Engineer: The target is a Knr4/Smi1-like domain-containing protein from Gimesia.

Target sequence: MNEQTYEAFYQAHVETHNVLGCSENEVSVLERMHGVRLPEDYRRFLVLMGREADIRHLIGSHYLFPQLNDLQQWGKELLAGRQMQELPENSFVIMMHQGYQFYFLWNGGVYYFLEGETEFERRFDSFTEWFCCYTFPE

Starting minibinder: QYFVGKEPVKMSEENLKKFKKVIKLSKESDKEKDMFKFADLDEEIEKLAKEILLSNGIEFTDENLYFFYRLKYKERDKL

Here is the predicted structure of the unmutated complex.
Amino acid sequence: MNEQTYEAFYQAHVETHNVLGCSENEVSVLERMHGVRLPEDYRRFLVLMGREADIRHLIGSHYLFPQLNDLQQWGKELLAGRQMQELPENSFVIMMHQGYQFYFLWNGGVYYFLEGETEFERRFDSFTEWFCCYTFPE
Amino acid sequence: QYFVGKEPVKMSEENLKKFKKVIKLSKESDKEKDMFKFADLDEEIEKLAKEILLSNGIEFTDENLYFFYRLKYKERDKL
Repeated sequence: MNEQTYEAFYQAHVETHNVLGCSENEVSVLERMHGVRLPEDYRRFLVLMGREADIRHLIGSHYLFPQLNDLQQWGKELLAGRQMQELPENSFVIMMHQGYQFYFLWNGGVYYFLEGETEFERRFDSFTEWFCCYTFPE
Repeated sequence: QYFVGKEPVKMSEENLKKFKKVIKLSKESDKEKDMFKFADLDEEIEKLAKEILLSNGIEFTDENLYFFYRLKYKERDKL
């Protein structure tokens, strides 16, 4: 089911050359470098379109490989600047909007943080739900 | 003195006008609930960011855009 969502987006954009995926090896390296196991639906997103996706509602956001490596550090820096929270163990930042707010995978869901706040907010129960919100906002 | 990461940014009269507009649009974007208008605002912000960066000889890359966004965030209440 999750693959059908990403496959539909991929098929709608492949003819315009607006999507490009990561290799399986690139995803595995990402997991090893950051000490995480990525959920299958997010892994599928990365393989289909993790390098280029041209998602209009994500203009102003960083969410693509190879910048994902930097997102992990940038997320930590946003939190460290206030000494209020740390990223939870086994979390992974999937998107940062304009350098001051981000979403991350944790504990089977997708959480949100806004710089200046003191709490993480669980906003979605899966990457797929997050993805559908930003690519099919109807 | 303004910086994008380690790179000094000269805010000419024209660039300062653009930067103030970036801040104004960012505040509008923070309050916008319509996803199409939100995307339009963020597209304009990115366009202005690119113009300011390129006018200073700073390459438009994901990293430099991130640093620009950090500058915007730090200055948002000063202008």

Analyst: All structures and outcomes here are computed predictions, not laboratory measurements.

Engineer: The first round puts serine in place of Asp62, in the binder's third helix. What happens?

Analyst: Predicted binding is improved. Asp62 rests against the target's His62 and Gln67, with a backbone hydrogen bond to the histidine. Serine keeps that bond and adds hydrogen bonds to both residues, so a small neutral hydroxyl seems to suit this polar spot better than a carboxylate. This design becomes the current lead.

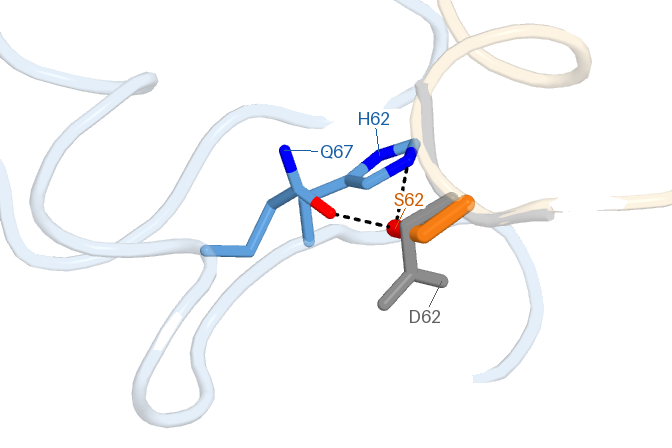
Serine in place of binder Asp62 beside target His62 and Gln67, with the old side chain gray, the new one orange and the target's residues blue. Each close-up shows one of several predicted models, with close polar atoms joined by dashes; the description keeps to bonds found in a majority of the models.

Engineer: What about leucine in place of Tyr69, in the same helix?

Analyst: Predicted affinity decreases sharply. The tyrosine lies against the target's Gly60, His62 and Gln98, whereas leucine reaches only Gln98. The long, flat ring probably covers this loop surface in a way a shorter, branched chain cannot. Tyr69 stays.

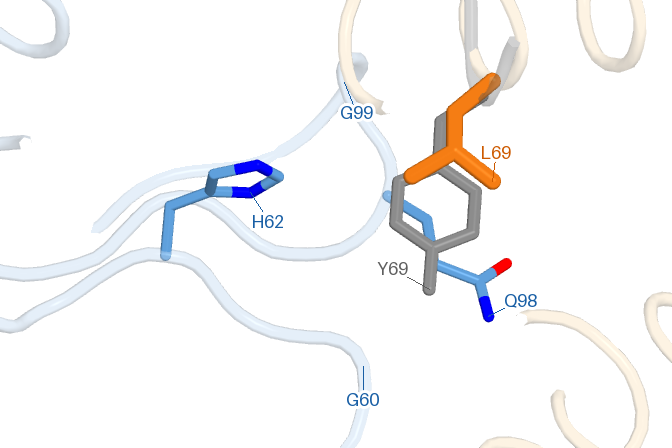
Leucine in place of binder Tyr69, with target Gly60, His62 and Gln98.

Engineer: And tyrosine in place of Leu65, one turn earlier?

Analyst: That is predicted to destabilize the complex greatly. Leu65 sits against the target's His62, but tyrosine finds no consistent partner, and binder Met35 loses its backbone hydrogen bond to the target's His57. The ring may be too bulky here, disturbing the fit farther away. The lead keeps leucine.

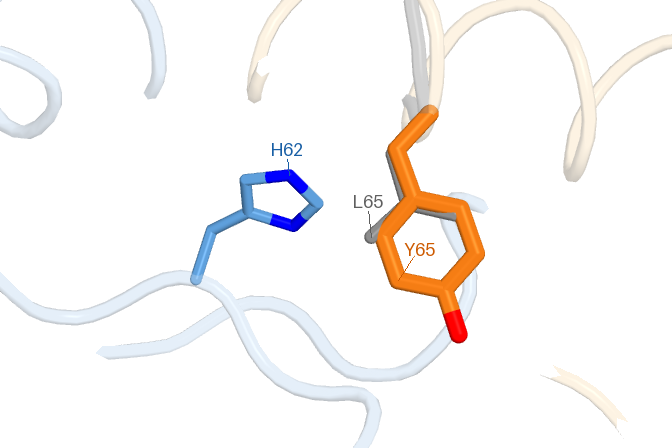
Tyrosine in place of binder Leu65, beside target His62.

Engineer: Suppose we combine glutamine in place of Met35, lysine in place of Glu46 and glutamine in place of Arg70.

Analyst: Predicted binding is greatly reduced, and the binder has no reliable placement, so the set is dropped. In the lead, Met35 nestles against the target's His57, Tyr134 and Pro137, while Glu46 grazes Ile59 and Gly60. Arg70 hydrogen-bonds to the backbone of target Gly99 and forms a salt bridge with Glu115. The mutations remove a hydrophobic side chain, reverse one charge and erase another, and their effects cannot be separated.

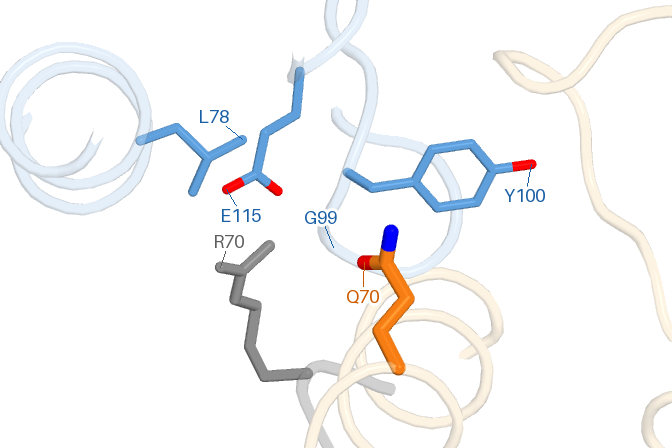
Glutamine in place of binder Arg70, overlaid on the lead's pose near target Gly99 and Glu115.

Engineer: How does methionine in place of Arg70 fare alone?

Analyst: There is a large decrease in predicted affinity. Methionine still touches the target's Gly99, but can make neither the hydrogen bond nor the salt bridge to Glu115. Binder Tyr66 also loses contact with target Met96. The position appears to need arginine's charged, hydrogen-bonding tip as well as its length, so Arg70 remains.

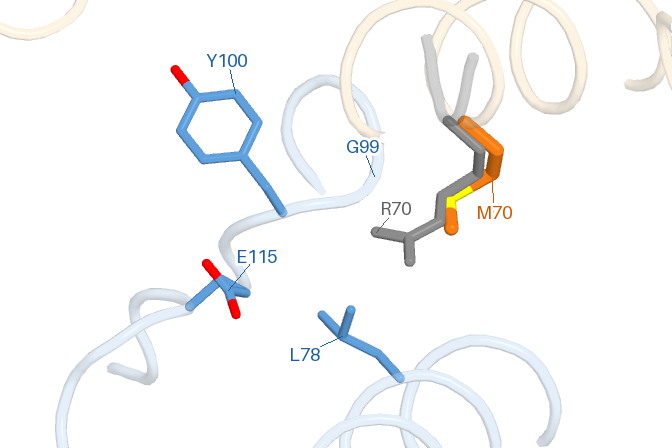
Methionine in place of binder Arg70, with target Gly99 and Glu115.

Engineer: Take tryptophan in place of Glu63, leucine in place of Tyr66 and threonine in place of Tyr69.

Analyst: Together they are predicted to destabilize the complex severely, leaving its arrangement uncertain. Glu63 only skims the target's Gln67 and Trp74, but Tyr66 fits against Trp74, Met96 and Gly99. Losing that ring along with Tyr69, already sensitive to replacement, is a plausible cause, though no mutation is isolated. None is kept.

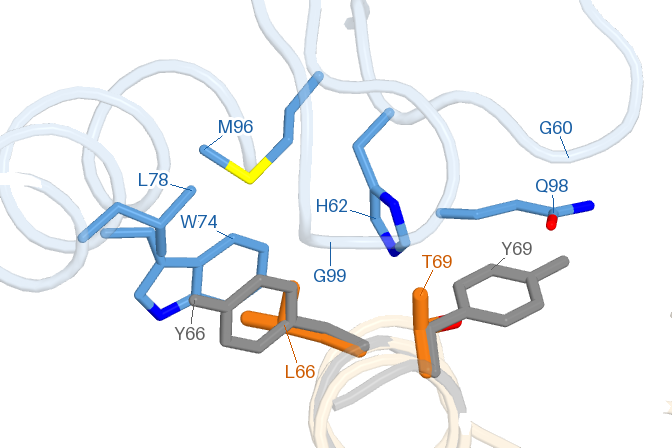
Leucine in place of binder Tyr66 and threonine in place of Tyr69, overlaid on the lead's pose near target His62, Trp74, Met96 and Gln98.

Engineer: In the second helix, what does aspartate in place of Glu43 do?

Analyst: Predicted binding is reduced. Glu43 forms a salt bridge with the target's Arg56 and leans on Ile59. Aspartate has the same charge but is one carbon shorter and hardly reaches Arg56, which suggests that length matters. Binder Phe36 gains a contact with target Pro137, but the lead stands.

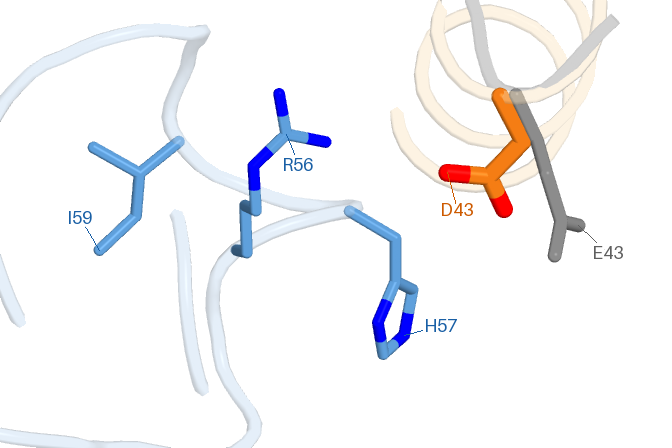
Aspartate in place of binder Glu43, with target Arg56 and Ile59.

Engineer: How about leucine in place of Met35, aspartate in place of Glu63 and phenylalanine in place of Arg70?

Analyst: Predicted affinity decreases steeply, and the binder shifts. Leu35 keeps the backbone bond to target His57 and lies against Cys133, Tyr134 and Pro137, while Asp63 just brushes Gln67. Phe70 meets Trp74, giving up Gly99 and Glu115. Binder Asp30 and Asp42 gain contacts with target Tyr100 and His97 respectively, but Ala39 leaves Arg56 and Ser62 loses its added hydrogen bonds. Removing Arg70 could explain much of this, though the other mutations may contribute. The set is discarded.

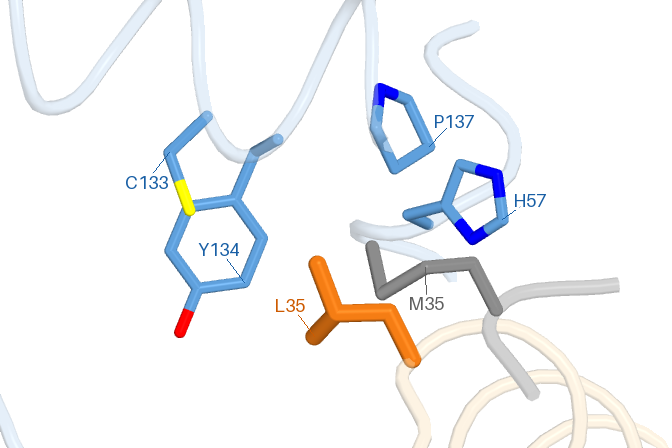
Leucine in place of binder Met35, with target His57, Cys133, Tyr134 and Pro137.

Engineer: What comes of glutamine in place of Glu46, in the second helix?

Analyst: Predicted binding is greatly reduced, with no dependable pose. Glu46 hardly touches the target's Ile59 and Gly60, so its contacts don't explain this. Glutamine is nearly the same size, which hints that the charge matters, perhaps within the binder itself. Glu46 stays.

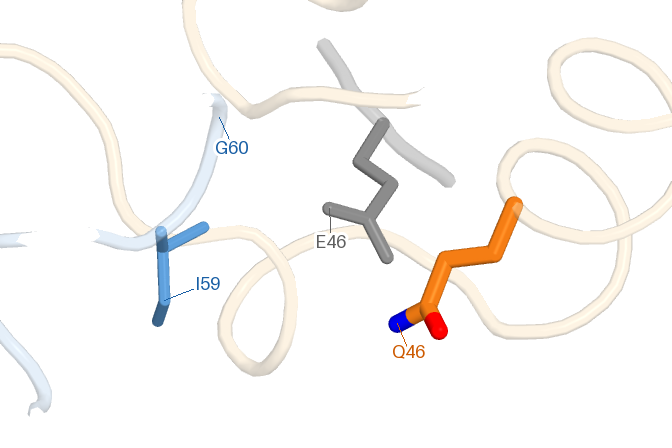
Glutamine in place of binder Glu46, overlaid on the lead's pose near target Ile59 and Gly60.

Engineer: And glutamine in place of each of Ala39, Glu46 and Glu63?

Analyst: This is predicted to destabilize the complex heavily, again with no trustworthy placement. Ala39 sits against the target's Arg56, where a longer chain might crowd, and Glu63 is peripheral. But the Glu46 mutation does comparable damage alone, so we learn little about the other two. The lead is retained.

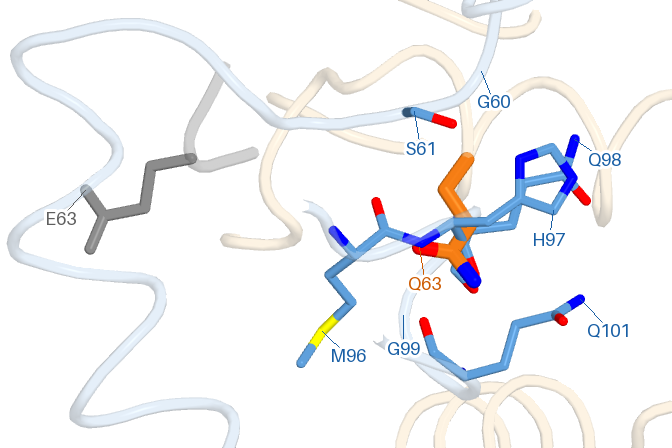
Glutamine in place of binder Glu63, overlaid on the lead's pose, with target Gly60, Met96, His97 and Gln98.

Engineer: What about asparagine in place of Asp42, also in the second helix?

Analyst: Predicted affinity increases. Both side chains touch the target's Ile59 and hydrogen-bond to Gln98, so the contacts show no clear cause. A neutral amide may be easier to bury beside isoleucine than a charge is. Asn42 joins Ser62 in the current lead.

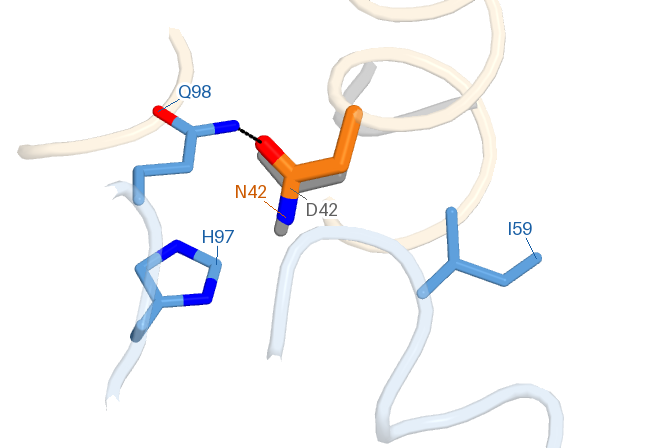
Asparagine in place of binder Asp42, with target Ile59, His97 and Gln98.

Engineer: Consider threonine in place of Glu63, leucine in place of Tyr66 and phenylalanine in place of Tyr73.

Analyst: Predicted binding is much reduced. Thr63 merely grazes the target's Asp70. Leu66 touches His62 and Trp74 but no longer Met96 or Gly99. Phe73 still lies against Tyr100 and Glu115, but lacks the hydroxyl to bond with Glu115's backbone. Binder Ser62 also loses its hydrogen bond to Gln67. Any of these losses could matter, and the set is left behind.

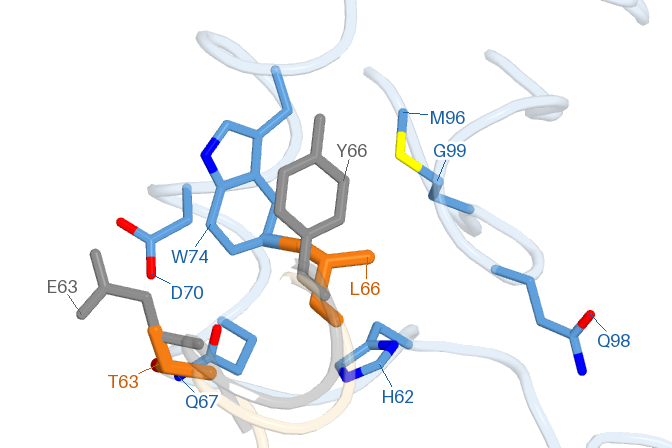
Leucine in place of binder Tyr66 and threonine in place of Glu63, with target His62, Asp70, Trp74 and Met96.

Engineer: Does tryptophan in place of Met35, in the second helix, change anything?

Analyst: Predicted binding is essentially unchanged. Methionine here contacts the target's His57 and Pro137, and tryptophan adds Tyr134. The patch seems to have room for a larger hydrophobic group without rewarding it, so Met35 stays.

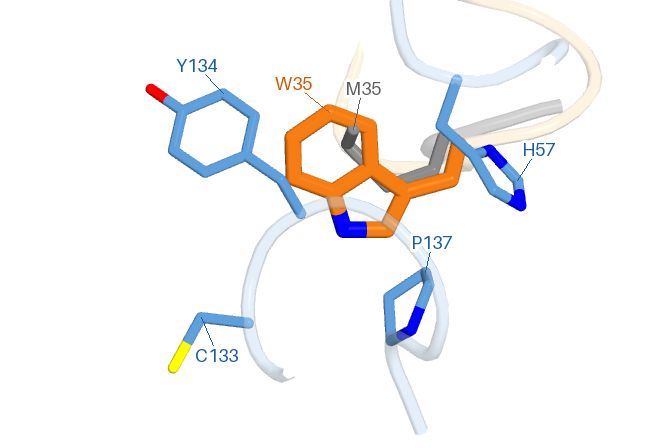
Tryptophan in place of binder Met35, with target His57, Tyr134 and Pro137.

Engineer: And tyrosine in place of Glu63, in the third helix?

Analyst: Predicted affinity is about the same. Tyrosine settles against the target's Trp74, which glutamate only skims. This edge position apparently contributes little either way, and the lead keeps Glu63.

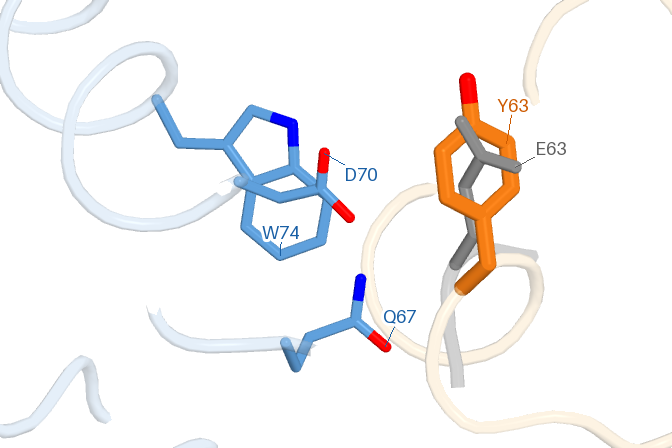
Tyrosine in place of binder Glu63, with target Gln67 and Trp74.

Engineer: Farther along that helix, what about tyrosine in place of Lys72?

Analyst: It is predicted to destabilize the complex. Both residues hydrogen-bond to the target's Gln98, so the contacts leave the loss unexplained. A rigid ring may fit less well than a flexible chain. It is not adopted.

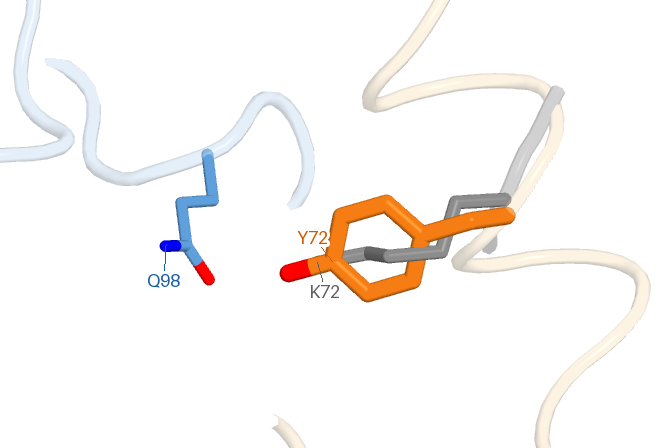
Tyrosine in place of binder Lys72, beside target Gln98.

Engineer: What happens with aspartate in place of Phe36, methionine in place of Lys72 and arginine in place of Tyr73?

Analyst: The combination is predicted to stabilize the complex. Phe36 scarcely touches the target's His57, whereas Asp36 hydrogen-bonds to it and engages Arg56 through a salt bridge and a backbone hydrogen bond. Met72 trades lysine's hydrogen bond to Gln98 for packing against it. Arg73 stays against Tyr100 but gives up Glu115. Another acid beside Arg56 is an appealing explanation, but no mutation can be credited alone. All three enter the current lead.

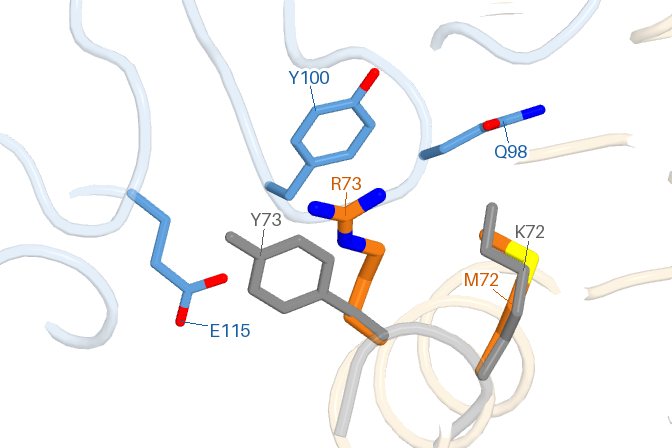
Arginine in place of binder Tyr73 and methionine in place of Lys72, with target Gln98, Tyr100 and Glu115.

Engineer: How does glutamate in place of Asn42 compare?

Analyst: Predicted affinity decreases. Glutamate preserves the contacts with target Ile59 and Gln98, but elsewhere binder Met35 leaves Tyr134, Asp36 loses its bond to His57, and Met72 leaves Gln98. Both acids fare worse than asparagine, suggesting a preference for a neutral group, and the extra length may also nudge the helix. Asn42 stays.

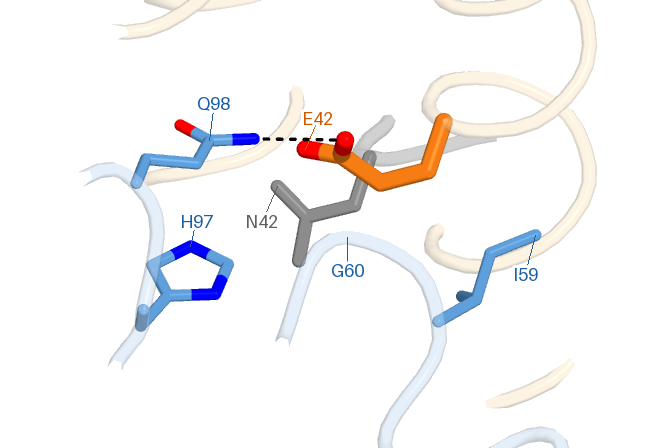
Glutamate in place of binder Asn42, with target Ile59 and Gln98.

Engineer: And phenylalanine in place of Tyr66?

Analyst: Predicted binding is practically unchanged. Phenylalanine fits against the same target residues, Trp74, Met96 and Gly99, so the hydroxyl looks dispensable in this largely hydrophobic site. The lead keeps tyrosine.

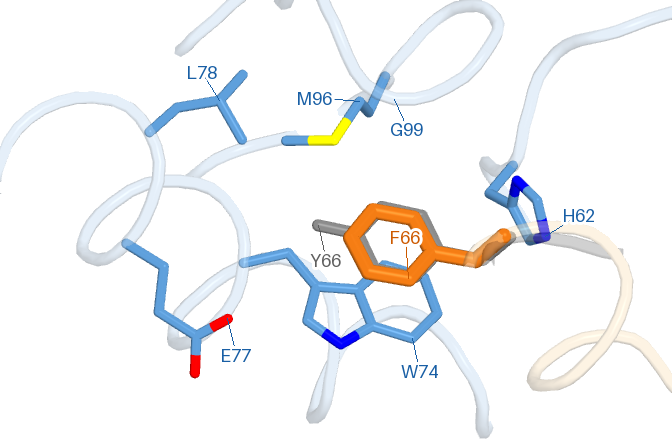
Phenylalanine in place of binder Tyr66, with target Trp74, Met96 and Gly99.

Engineer: What about phenylalanine in place of Ile45, methionine in place of Arg70 and glutamate in place of Arg73?

Analyst: Predicted binding is greatly reduced, and the binder moves to another surface. Ile45 had been at the fringe of the target's Gln98, but Phe45 meets Arg32. Met70 lies against Glu26 and Val29, while Glu73 touches Asn25 and Ser28 and forms a salt bridge with Arg32. Losing Arg70's hold on Gly99 and Glu115 probably contributes, since that mutation is costly alone. The lead stands.

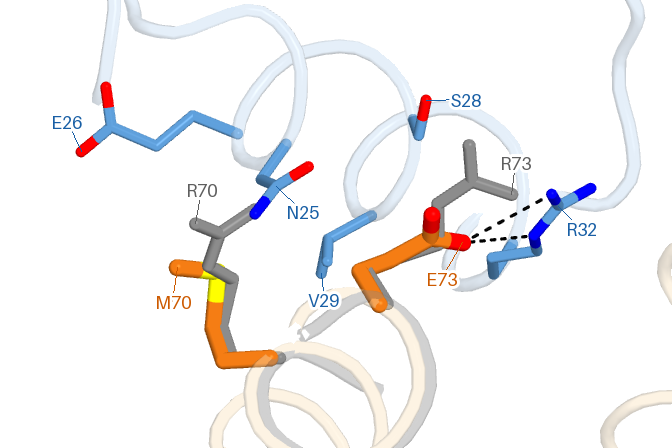
Methionine in place of binder Arg70 and glutamate in place of Arg73 near target Glu26, Val29 and Arg32, with the earlier binder overlaid on the variant's pose.

Engineer: Which design comes out best overall?

Analyst: The one carrying Asp36, Asn42, Ser62, Met72 and Arg73. Its predicted binding is greatly improved over the start, and its interface is modelled with confidence.

Its sequence is: QYFVGKEPVKMSEENLKKFKKVIKLSKESDKEKDMDKFADLNEEIEKLAKEILLSNGIEFTSENLYFFYRLMRKERDKL

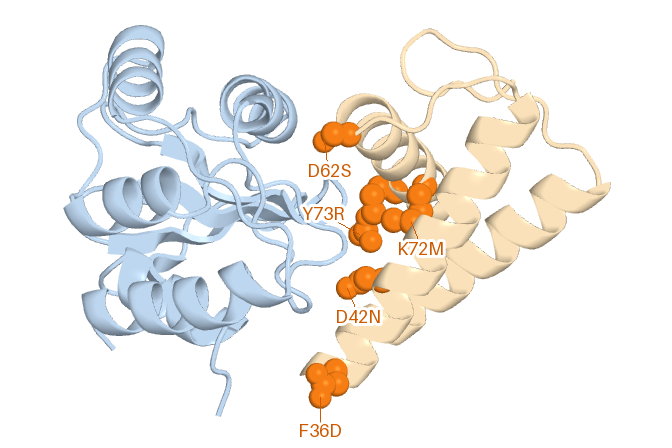
The whole final complex, with the target pale blue, the binder pale orange and side chains that differ from the start as orange spheres.

Engineer: So what does this target want from a binder?

Analyst: On the binder's third helix, the predictions favor arginine at 70 for the target's Gly99 and Glu115, and tyrosine at 69 across Gly60, His62 and Gln98. Position 66 takes tyrosine or phenylalanine against Trp74 and Met96, and 62 prefers a small hydroxyl beside His62 and Gln67.

On the second helix, they favor acids around the target's Arg56, namely a full-length glutamate at 43 alongside Asp40 and Asp36, though Asp36's support comes only jointly with Met72 and Arg73. Position 42 prefers a neutral amide between Ile59 and Gln98, and 35 accepts methionine or tryptophan.

The predictions argue against removing Arg70 or the ring at 69, shortening Glu43, putting an acid at 42, or placing tyrosine at 65 or 72. They also favor keeping Glu46, even though it makes almost no contact with the target.